# Mutating a minibinder against a methyltransferase type 11 domain-containing protein

Target, a methyltransferase type 11 domain-containing protein from Pseudomonadota: MSVRKNIVSSWTQSLSRGQQPDHADLRDHLLIVHRDHPGFTESCAMRCRDKSGRNSYEVLADVVDPARVSRVLDLACGSGALLEICNRRCGPNAELTGVDMSAEELALAEQRGLHPTTKLYEGISQDLNFIVDGSFDVVLCHWALTLMDQVSGVLGEVKRVLKPDGVFAAVVDGDPATAPGYSEIHELIYNVVRREQPRFGEIDLGDPRVRTGQALKQLAAKSFEGAQVDIEPLVFDLHAFPDVLAREAAGFFYASFMLSPPAHCQMLKELEALFAEQRQADRSRFALPVNRLVIRQ

Starting binder: VSVRQVYTVPLSASPGLIERIFDALRELGLEPLDATDEGPDDRIHIRVKWDVRPATEEEQARIDRIQRAALDVVRELARAA

A model of the two together, with the target as the first chain:
Amino acid sequence: MSVRKNIVSSWTQSLSRGQQPDHADLRDHLLIVHRDHPGFTESCAMRCRDKSGRNSYEVLADVVDPARVSRVLDLACGSGALLEICNRRCGPNAELTGVDMSAEELALAEQRGLHPTTKLYEGISQDLNFIVDGSFDVVLCHWALTLMDQVSGVLGEVKRVLKPDGVFAAVVDGDPATAPGYSEIHELIYNVVRREQPRFGEIDLGDPRVRTGQALKQLAAKSFEGAQVDIEPLVFDLHAFPDVLAREAAGFFYASFMLSPPAHCQMLKELEALFAEQRQADRSRFALPVNRLVIRQ
Amino acid sequence: VSVRQVYTVPLSASPGLIERIFDALRELGLEPLDATDEGPDDRIHIRVKWDVRPATEEEQARIDRIQRAALDVVRELARAA
Repeated sequence: MSVRKNIVSSWTQSLSRGQQPDHADLRDHLLIVHRDHPGFTESCAMRCRDKSGRNSYEVLADVVDPARVSRVLDLACGSGALLEICNRRCGPNAELTGVDMSAEELALAEQRGLHPTTKLYEGISQDLNFIVDGSFDVVLCHWALTLMDQVSGVLGEVKRVLKPDGVFAAVVDGDPATAPGYSEIHELIYNVVRREQPRFGEIDLGDPRVRTGQALKQLAAKSFEGAQVDIEPLVFDLHAFPDVLAREAAGFFYASFMLSPPAHCQMLKELEALFAEQRQADRSRFALPVNRLVIRQ
Repeated sequence: VSVRQVYTVPLSASPGLIERIFDALRELGLEPLDATDEGPDDRIHIRVKWDVRPATEEEQARIDRIQRAALDVVRELARAA
């Protein structure tokens, strides 16, 4: 069993020196987290389901019509979970392309049984200069917009690469008030991280307009003038024993990778205790608030 | 920018067949990285990469031609074995 490693990045080094990390530091940190823990968000995202039984990847894949031939782009495709779902759902009707900045995530995507025509690009969503205008019927983005700098530029690139009648769909964090217990879990994790990194969370990297449905809708409407912009609030649940939920919650948050092994162990104990307080018939609930953005031109 | 793709062949493919496939892919301008059997299927996964220029309609057409040729040559060599 491998020992959990502390992440050392230009982000963590800036914090330890009392400096303010910038967007380049965040990008370096994210690359190192994904290098050392490729696919780490997939377990939680796959296991949590909405009231209709779909996970967050499936609610995005539903935008692709399996009966039509479609060119589909997955932005920040990570380990390829969404690509695999699209491949299974649509077969040869979906011509798939993935973009991700992490070589290690793309290596996981390459291990899936995707069609041989699938293209995987090592690149960033802010600069898709390797993609011709009007190339795609659908662009998807699973839970990645929150950490992107220059989100307006990303949406500009999405609009450019989409066909005139194309669709963009994304999932992002939603309103905590729709997911009972989520704020307490989030606060617990961040408080444990701050015991070791007191300045964690002081830097607002990424575009805050992604974090509320109203602001996201306005941003999308400005970037896609005249398009139909829909924001659908969703809640994804996992019901399990408290110790299982503690591990899934801890594994989902980037913040948990800041912790030393002893602090991570303490976080798991505190999370398990928090979930146990709400236990009913030996099971507790971990609920994730999500907004699904769909832009139809 | 690097593009990556994966071709598959039967698990029974010999090292000699794999090397012939690598040579054919190199002739098309692709860089074979490895051939592994670690995927979720009973097939050998041949990973390739190559660099692409900033996109034009001409570069996209070139990419499409190379990818079609690569798929065809892998299938033909695997069938002949």

All structures and outcomes here were predicted by computation, and none was measured in a laboratory.

## Serine 2 to lysine, glutamate 38 to lysine, isoleucine 63 to valine

In the binder's first strand, Ser2 made a backbone hydrogen bond with target Glu122. Loop residue Glu38 grazed target Gln111, and Ile63, in the second helix, grazed target Lys119.

The variant was a better predicted binder than the start and became the running best. Lys2 kept the backbone bond, which needs no particular side chain, Lys38 made no steady contact, and Val63 stayed marginal. Binder Val52 gained packing on target Tyr121, while binder Tyr7 loosened from target Pro116. These shifts did not clearly explain the gain.

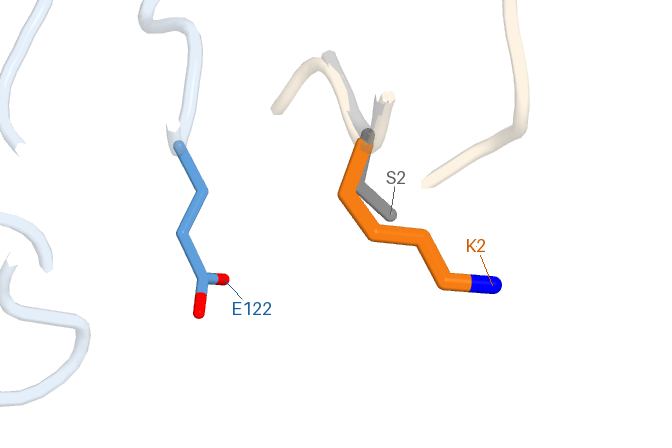
Serine 2 to lysine beside target Glu122, with the old side chain gray, the new one orange and the target blue. Only one of the repeated predictions is pictured each time, with dashes for its possible hydrogen bonds; the discussion ignores those that don't recur across predictions.

## Valine 3 to methionine, arginine 47 to histidine, alanine 55 to lysine, aspartate 64 to tyrosine

First-strand Val3 lay against target Lys119 and Tyr121, and third-strand Arg47 formed a salt bridge with target Glu110. Loop residue Ala55 bonded backbone to backbone with target Asn129 and nestled against Phe130, Ile131 and Val132. Second-helix Asp64 brushed target Lys119.

Predicted binding was far weaker, so the running best stood. The binder adopted a different pose, with Met3 on target Ile124 and Asp127, and Tyr64 along target residues 119 to 121. His47 had no steady partner and Lys55 only skimmed target Val132, suggesting that two anchors had been lost.

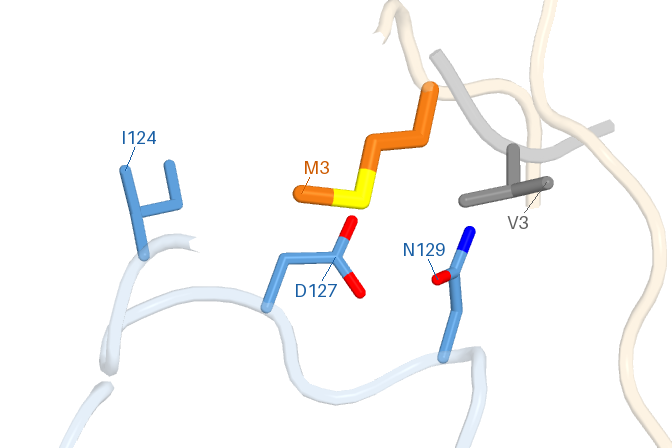
Valine 3 to methionine near target Ile124, Asp127 and Asn129, with the old binder laid onto the new pose.

## Valine 48 to isoleucine, proline 54 to phenylalanine, aspartate 64 to asparagine, leucine 71 to lysine

The binder's loop residue Pro54 rested on target Asn129. The others touched the target lightly: third-strand Val48 at Glu110, Asp64 at Lys119, and second-helix Leu71 at Pro116 and Thr117.

This much poorer predicted binder was dropped. It could not be placed reliably, perhaps because losing the rigid proline unsettled the loop carrying Ala55.

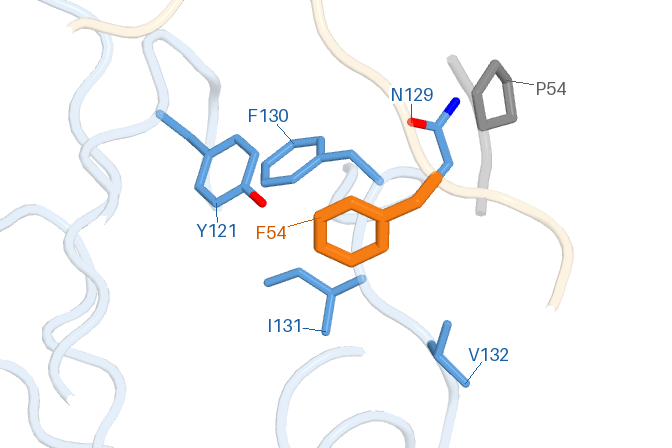
Proline 54 to phenylalanine, overlaid on the earlier pose near target Asn129, Phe130 and Val132.

## Arginine 4 to methionine, tyrosine 7 to tryptophan, aspartate 64 to glutamine

First-strand Arg4 lay against target Ala103, Leu106 and Glu110, formed salt bridges with Glu110 and Glu122, and shared a backbone hydrogen bond with Leu120. Further along that strand, binder Tyr7 grazed target Pro116, while Asp64 barely reached target Lys119.

The combination was computed to be highly unfavorable and was discarded. No trustworthy pose emerged. Methionine is long but uncharged, so losing both salt bridges was a plausible cause.

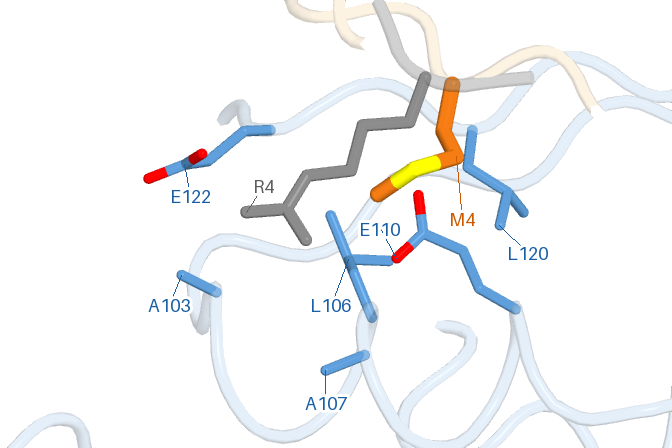
Arginine 4 to methionine, overlaid on the earlier pose near target Leu106, Glu110 and Glu122.

## Valine 1 to alanine, valine 3 to isoleucine, glutamine 5 to asparagine, leucine 71 to tyrosine

Along the binder's first strand, Val1 contacted target Tyr121 and Phe130, Val3 contacted Lys119 and Tyr121, and Gln5 contacted Lys119. Binder Leu71 skimmed target Pro116 and Thr117.

Predicted binding became much weaker, leaving the running best unchanged. The pose was uncertain, but resizing three side chains on one face of the strand may have spoiled its fit.

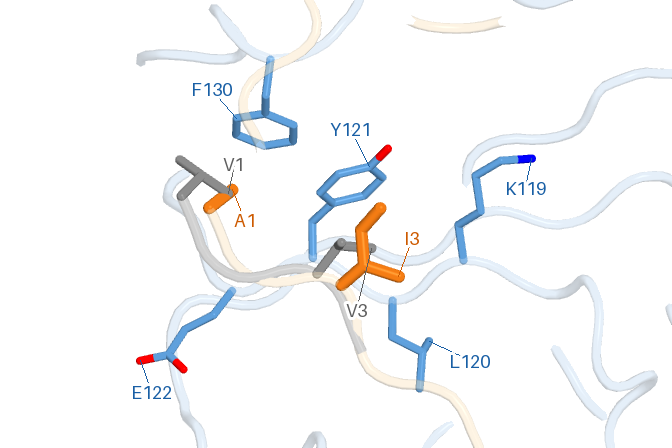
Valine 1 to alanine and valine 3 to isoleucine, with target Lys119, Tyr121 and Phe130.

## Valine 3 to arginine, arginine 4 to lysine, valine 52 to isoleucine, proline 54 to glycine

Binder Val3 and third-strand Val52 both touched target Tyr121, Arg4 bridged target Glu110 and Glu122, and Pro54 met target Asn129.

The result was a far poorer predicted binder, with no dependable pose, and was set aside. Lysine keeps the charge but lacks arginine's broad hydrogen-bonding tip, and may not have spanned both glutamates. Arg3 may also have repelled target Lys119.

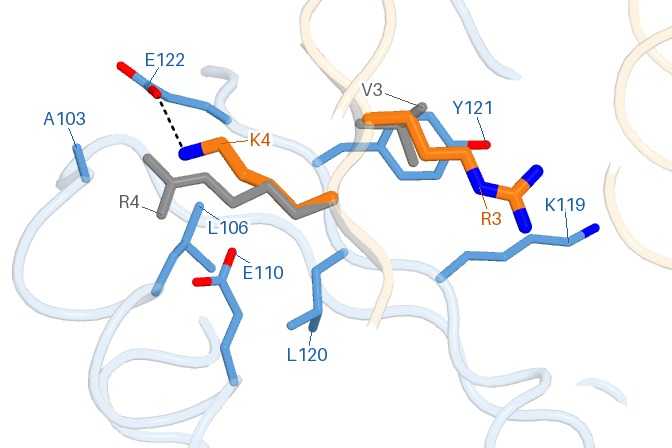
Arginine 4 to lysine and valine 3 to arginine, with target Glu110, Lys119, Tyr121 and Glu122.

## Tyrosine 7 to glutamate, arginine 47 to methionine, alanine 55 to valine, glutamine 67 to arginine

Binder Tyr7 brushed target Pro116, Arg47 paired with target Glu110, and Ala55 fitted against target residues 129 to 132. Second-helix Gln67 hydrogen-bonded to the backbone of target Thr117.

Computed to be very unfavorable, these mutations were not kept. Placement was unresolved, although a lost salt bridge and crowding by the branched Val55 were possible causes.

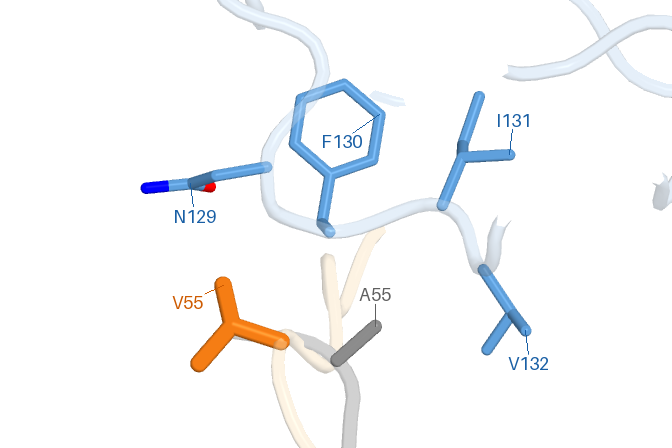
Alanine 55 to valine, overlaid on the earlier pose beside target Asn129 through Val132.

## Glutamine 5 to phenylalanine, aspartate 37 to asparagine, histidine 45 to tyrosine, lysine 49 to leucine

Binder Gln5 leaned on target Lys119, and third-strand His45 grazed target Glu110 and Arg112. Loop residue Asp37 and third-strand Lys49 had no steady target contact.

Predicted binding was stronger, making this the running best. Tyr45 packed against target Gly113, whereas Phe5 only brushed target Thr118 and Lys119, and Asn37 and Leu49 stayed unengaged. Binder Val63 settled onto target Lys119, and Gln67 gained bonds to the backbone of target Pro116 and Thr118, though Val52 lost its packing on target Tyr121. A better-seated helix may have helped, but no single mutation could be credited.

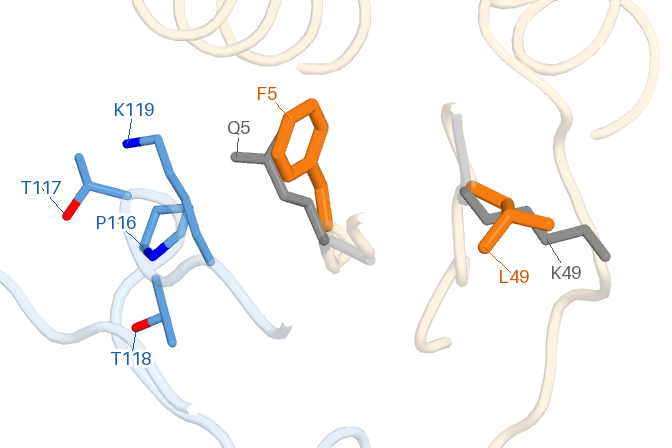
Glutamine 5 to phenylalanine and lysine 49 to leucine, with target Pro116 through Lys119.

## Lysine 38 to serine, proline 40 to phenylalanine, arginine 47 to methionine, proline 54 to leucine

In the binder's loops, Lys38 skimmed target Gln111, Pro40 lay on target Arg112 and Gly113, and Pro54 met target Asn129. Arg47 paired with target Glu110.

The variant was a much poorer predicted binder and went no further. It had no credible pose, possibly because a salt bridge and two loop-stiffening prolines disappeared together.

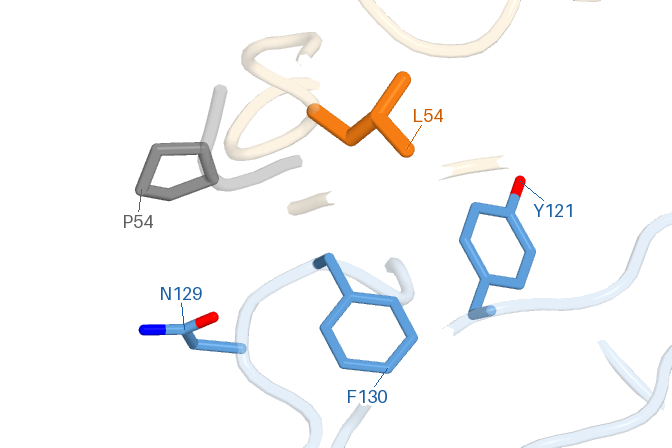
Proline 54 to leucine, with target Tyr121, Asn129 and Phe130.

## Glutamate 19 to arginine, threonine 36 to asparagine, tryptophan 50 to phenylalanine, arginine 75 to glutamate

The binder's first-helix Glu19, second-strand Thr36 and third-strand Trp50 lacked steady target contacts. Second-helix Arg75 barely reached target Pro116.

This set was computed to be favorable and entered the running best. None of the new residues steadily touched the target. Binder Val52 regained target Tyr121 as Val1 lost it. The contacts left the gain unexplained, and it may have been indirect.

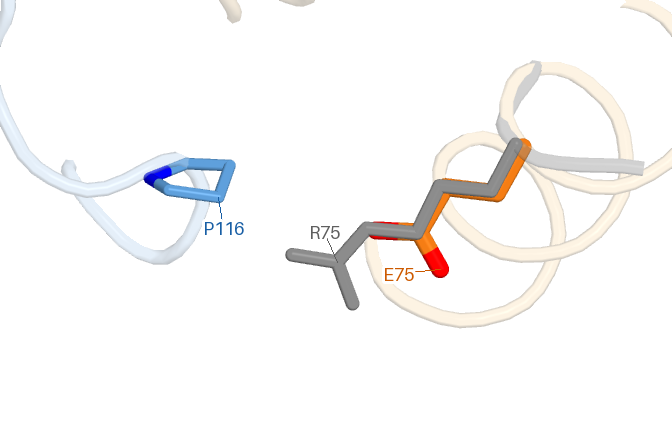
Arginine 75 to glutamate, with target Pro116.

## Arginine 4 to tryptophan, tyrosine 45 to glutamine, aspartate 64 to methionine, glutamine 67 to tyrosine

Binder Arg4 held both target glutamates, and Tyr45 touched target Gly113. Asp64 now formed a salt bridge with target Lys119, though near the like-charged Glu95. Binder Gln67 hydrogen-bonded to target Lys119 and the backbone of residues 116 to 118.

Predicted binding was far weaker, and the running best remained. No reliable pose was found, probably because several polar links were removed at once.

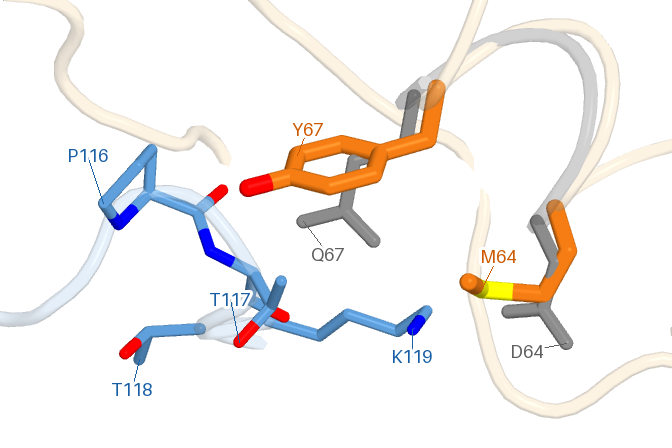
Glutamine 67 to tyrosine and aspartate 64 to methionine, overlaid on the earlier pose beside target Pro116 through Lys119.

## Lysine 2 to serine, tyrosine 7 to histidine, arginine 47 to glutamate

Binder Lys2 shared a backbone bond with target Glu122, Tyr7 rested on target Pro116, and Arg47 paired with target Glu110.

A far poorer predicted binder resulted and was discarded. Its placement was uncertain. Since the starting design had accommodated Ser2, repulsion between Glu47 and target Glu110 seemed a likelier cause.

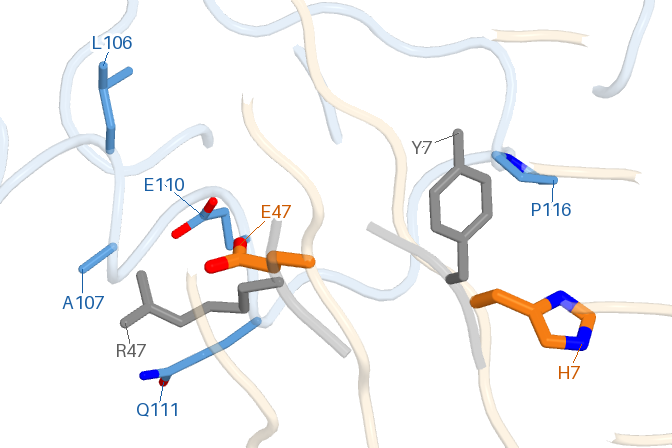
Arginine 47 to glutamate and tyrosine 7 to histidine, overlaid on the earlier pose near target Glu110 and Pro116.

## Tyrosine 7 to phenylalanine, alanine 55 to tyrosine, glutamine 67 to lysine

Binder Tyr7 touched target Pro116, Ala55 sat against target residues 129 to 132, and Gln67 bonded along target residues 116 to 119.

The mutations were computed to be strongly unfavorable and were dropped. Phe7 had no steady contact, Tyr55 kept its backbone bond but lost target Ile131, and Lys67 bonded only to target Pro116. Binder Val3 and Phe5 also lost target Lys119, and Pro40 lost target Gly113. The thinner hydrogen-bond network and added loop bulk may have loosened the interface.

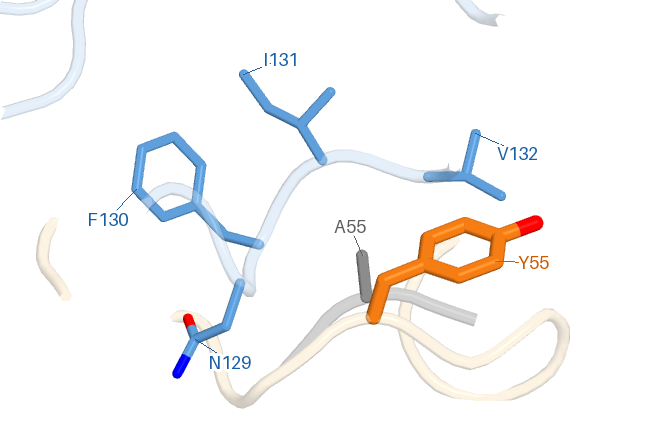
Alanine 55 to tyrosine, with target Asn129 through Val132.

## Arginine 4 to valine, phenylalanine 5 to isoleucine, arginine 47 to histidine

Both binder arginines formed salt bridges with target Glu110, Arg4 also reached target Glu122, and Phe5 lay on target Lys119.

With much weaker predicted binding, the variant did not replace the running best. It lacked a convincing pose, plausibly because those glutamates lost their positive partners.

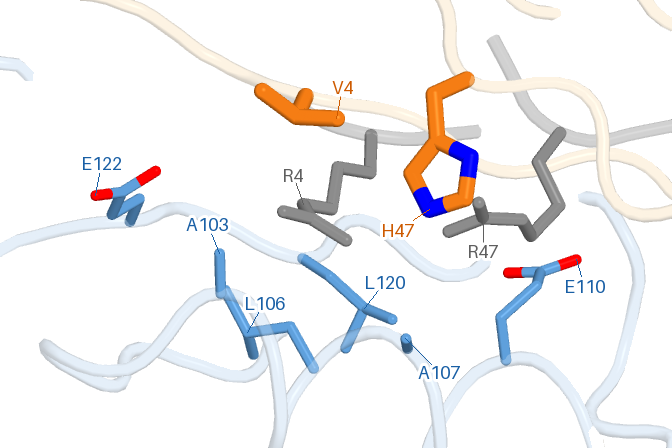
Arginine 4 to valine and arginine 47 to histidine, with target Leu106, Glu110 and Glu122.

## Tyrosine 7 to phenylalanine, glutamate 57 to phenylalanine, glutamine 60 to arginine

Binder Tyr7 rested on target Pro116. In the second helix, Glu57 grazed target Val132, and Gln60 brushed target Lys119, Tyr121, Phe130 and Val132.

Predicted binding was essentially unchanged, and the running best was retained. Both phenylalanines made only slight contact. Arg60 packed against target Val132 and hydrogen-bonded to Ser135, but approached the target's like-charged Arg71. Binder Lys2 lost its backbone bond and Val52 its packing, so gains and losses may have cancelled.

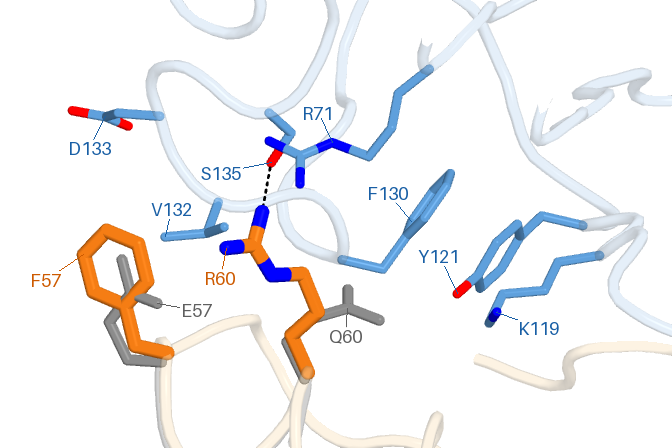
Glutamine 60 to arginine and glutamate 57 to phenylalanine, with target Arg71, Val132 and Ser135.

## The final design and what the target favored

The overall best, a far better predicted binder than the start, combined the mutations of the first, eighth and tenth variants.

Final binder: VKVRFVYTVPLSASPGLIRRIFDALRELGLEPLDANNKGPDDRIYIRVLFDVRPATEEEQARVDRIQRAALDVVEELARAA

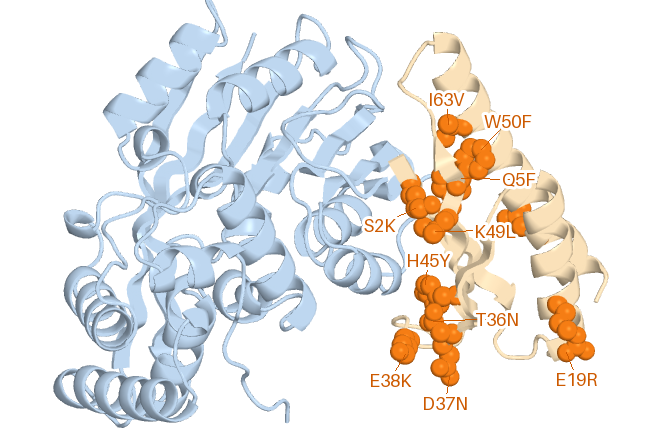
The final complex, with the target pale blue, the binder pale orange and side chains that differ from the start as orange spheres.

The predictions favored a first strand bonded to the backbone of target Leu120 and Glu122, with compact valines at binder positions 1 and 3 against target Phe130 and Tyr121. They favored arginines at 4 and 47 for the acidic patch around target Glu110, and a rigid Pro54 and small Ala55 against target residues 129 to 132. On the binder's second helix, the amide of Gln67 suited the backbone of target residues 116 to 118, and acidic Asp64 suited target Lys119. Aromatic side chains were accommodated at binder positions 5, 7 and 45.

The predictions argued against replacing either arginine, enlarging Ala55, or exchanging Val3, Pro54, Asp64 or Gln67. Because mutations always came in groups, each of these preferences remained an inference.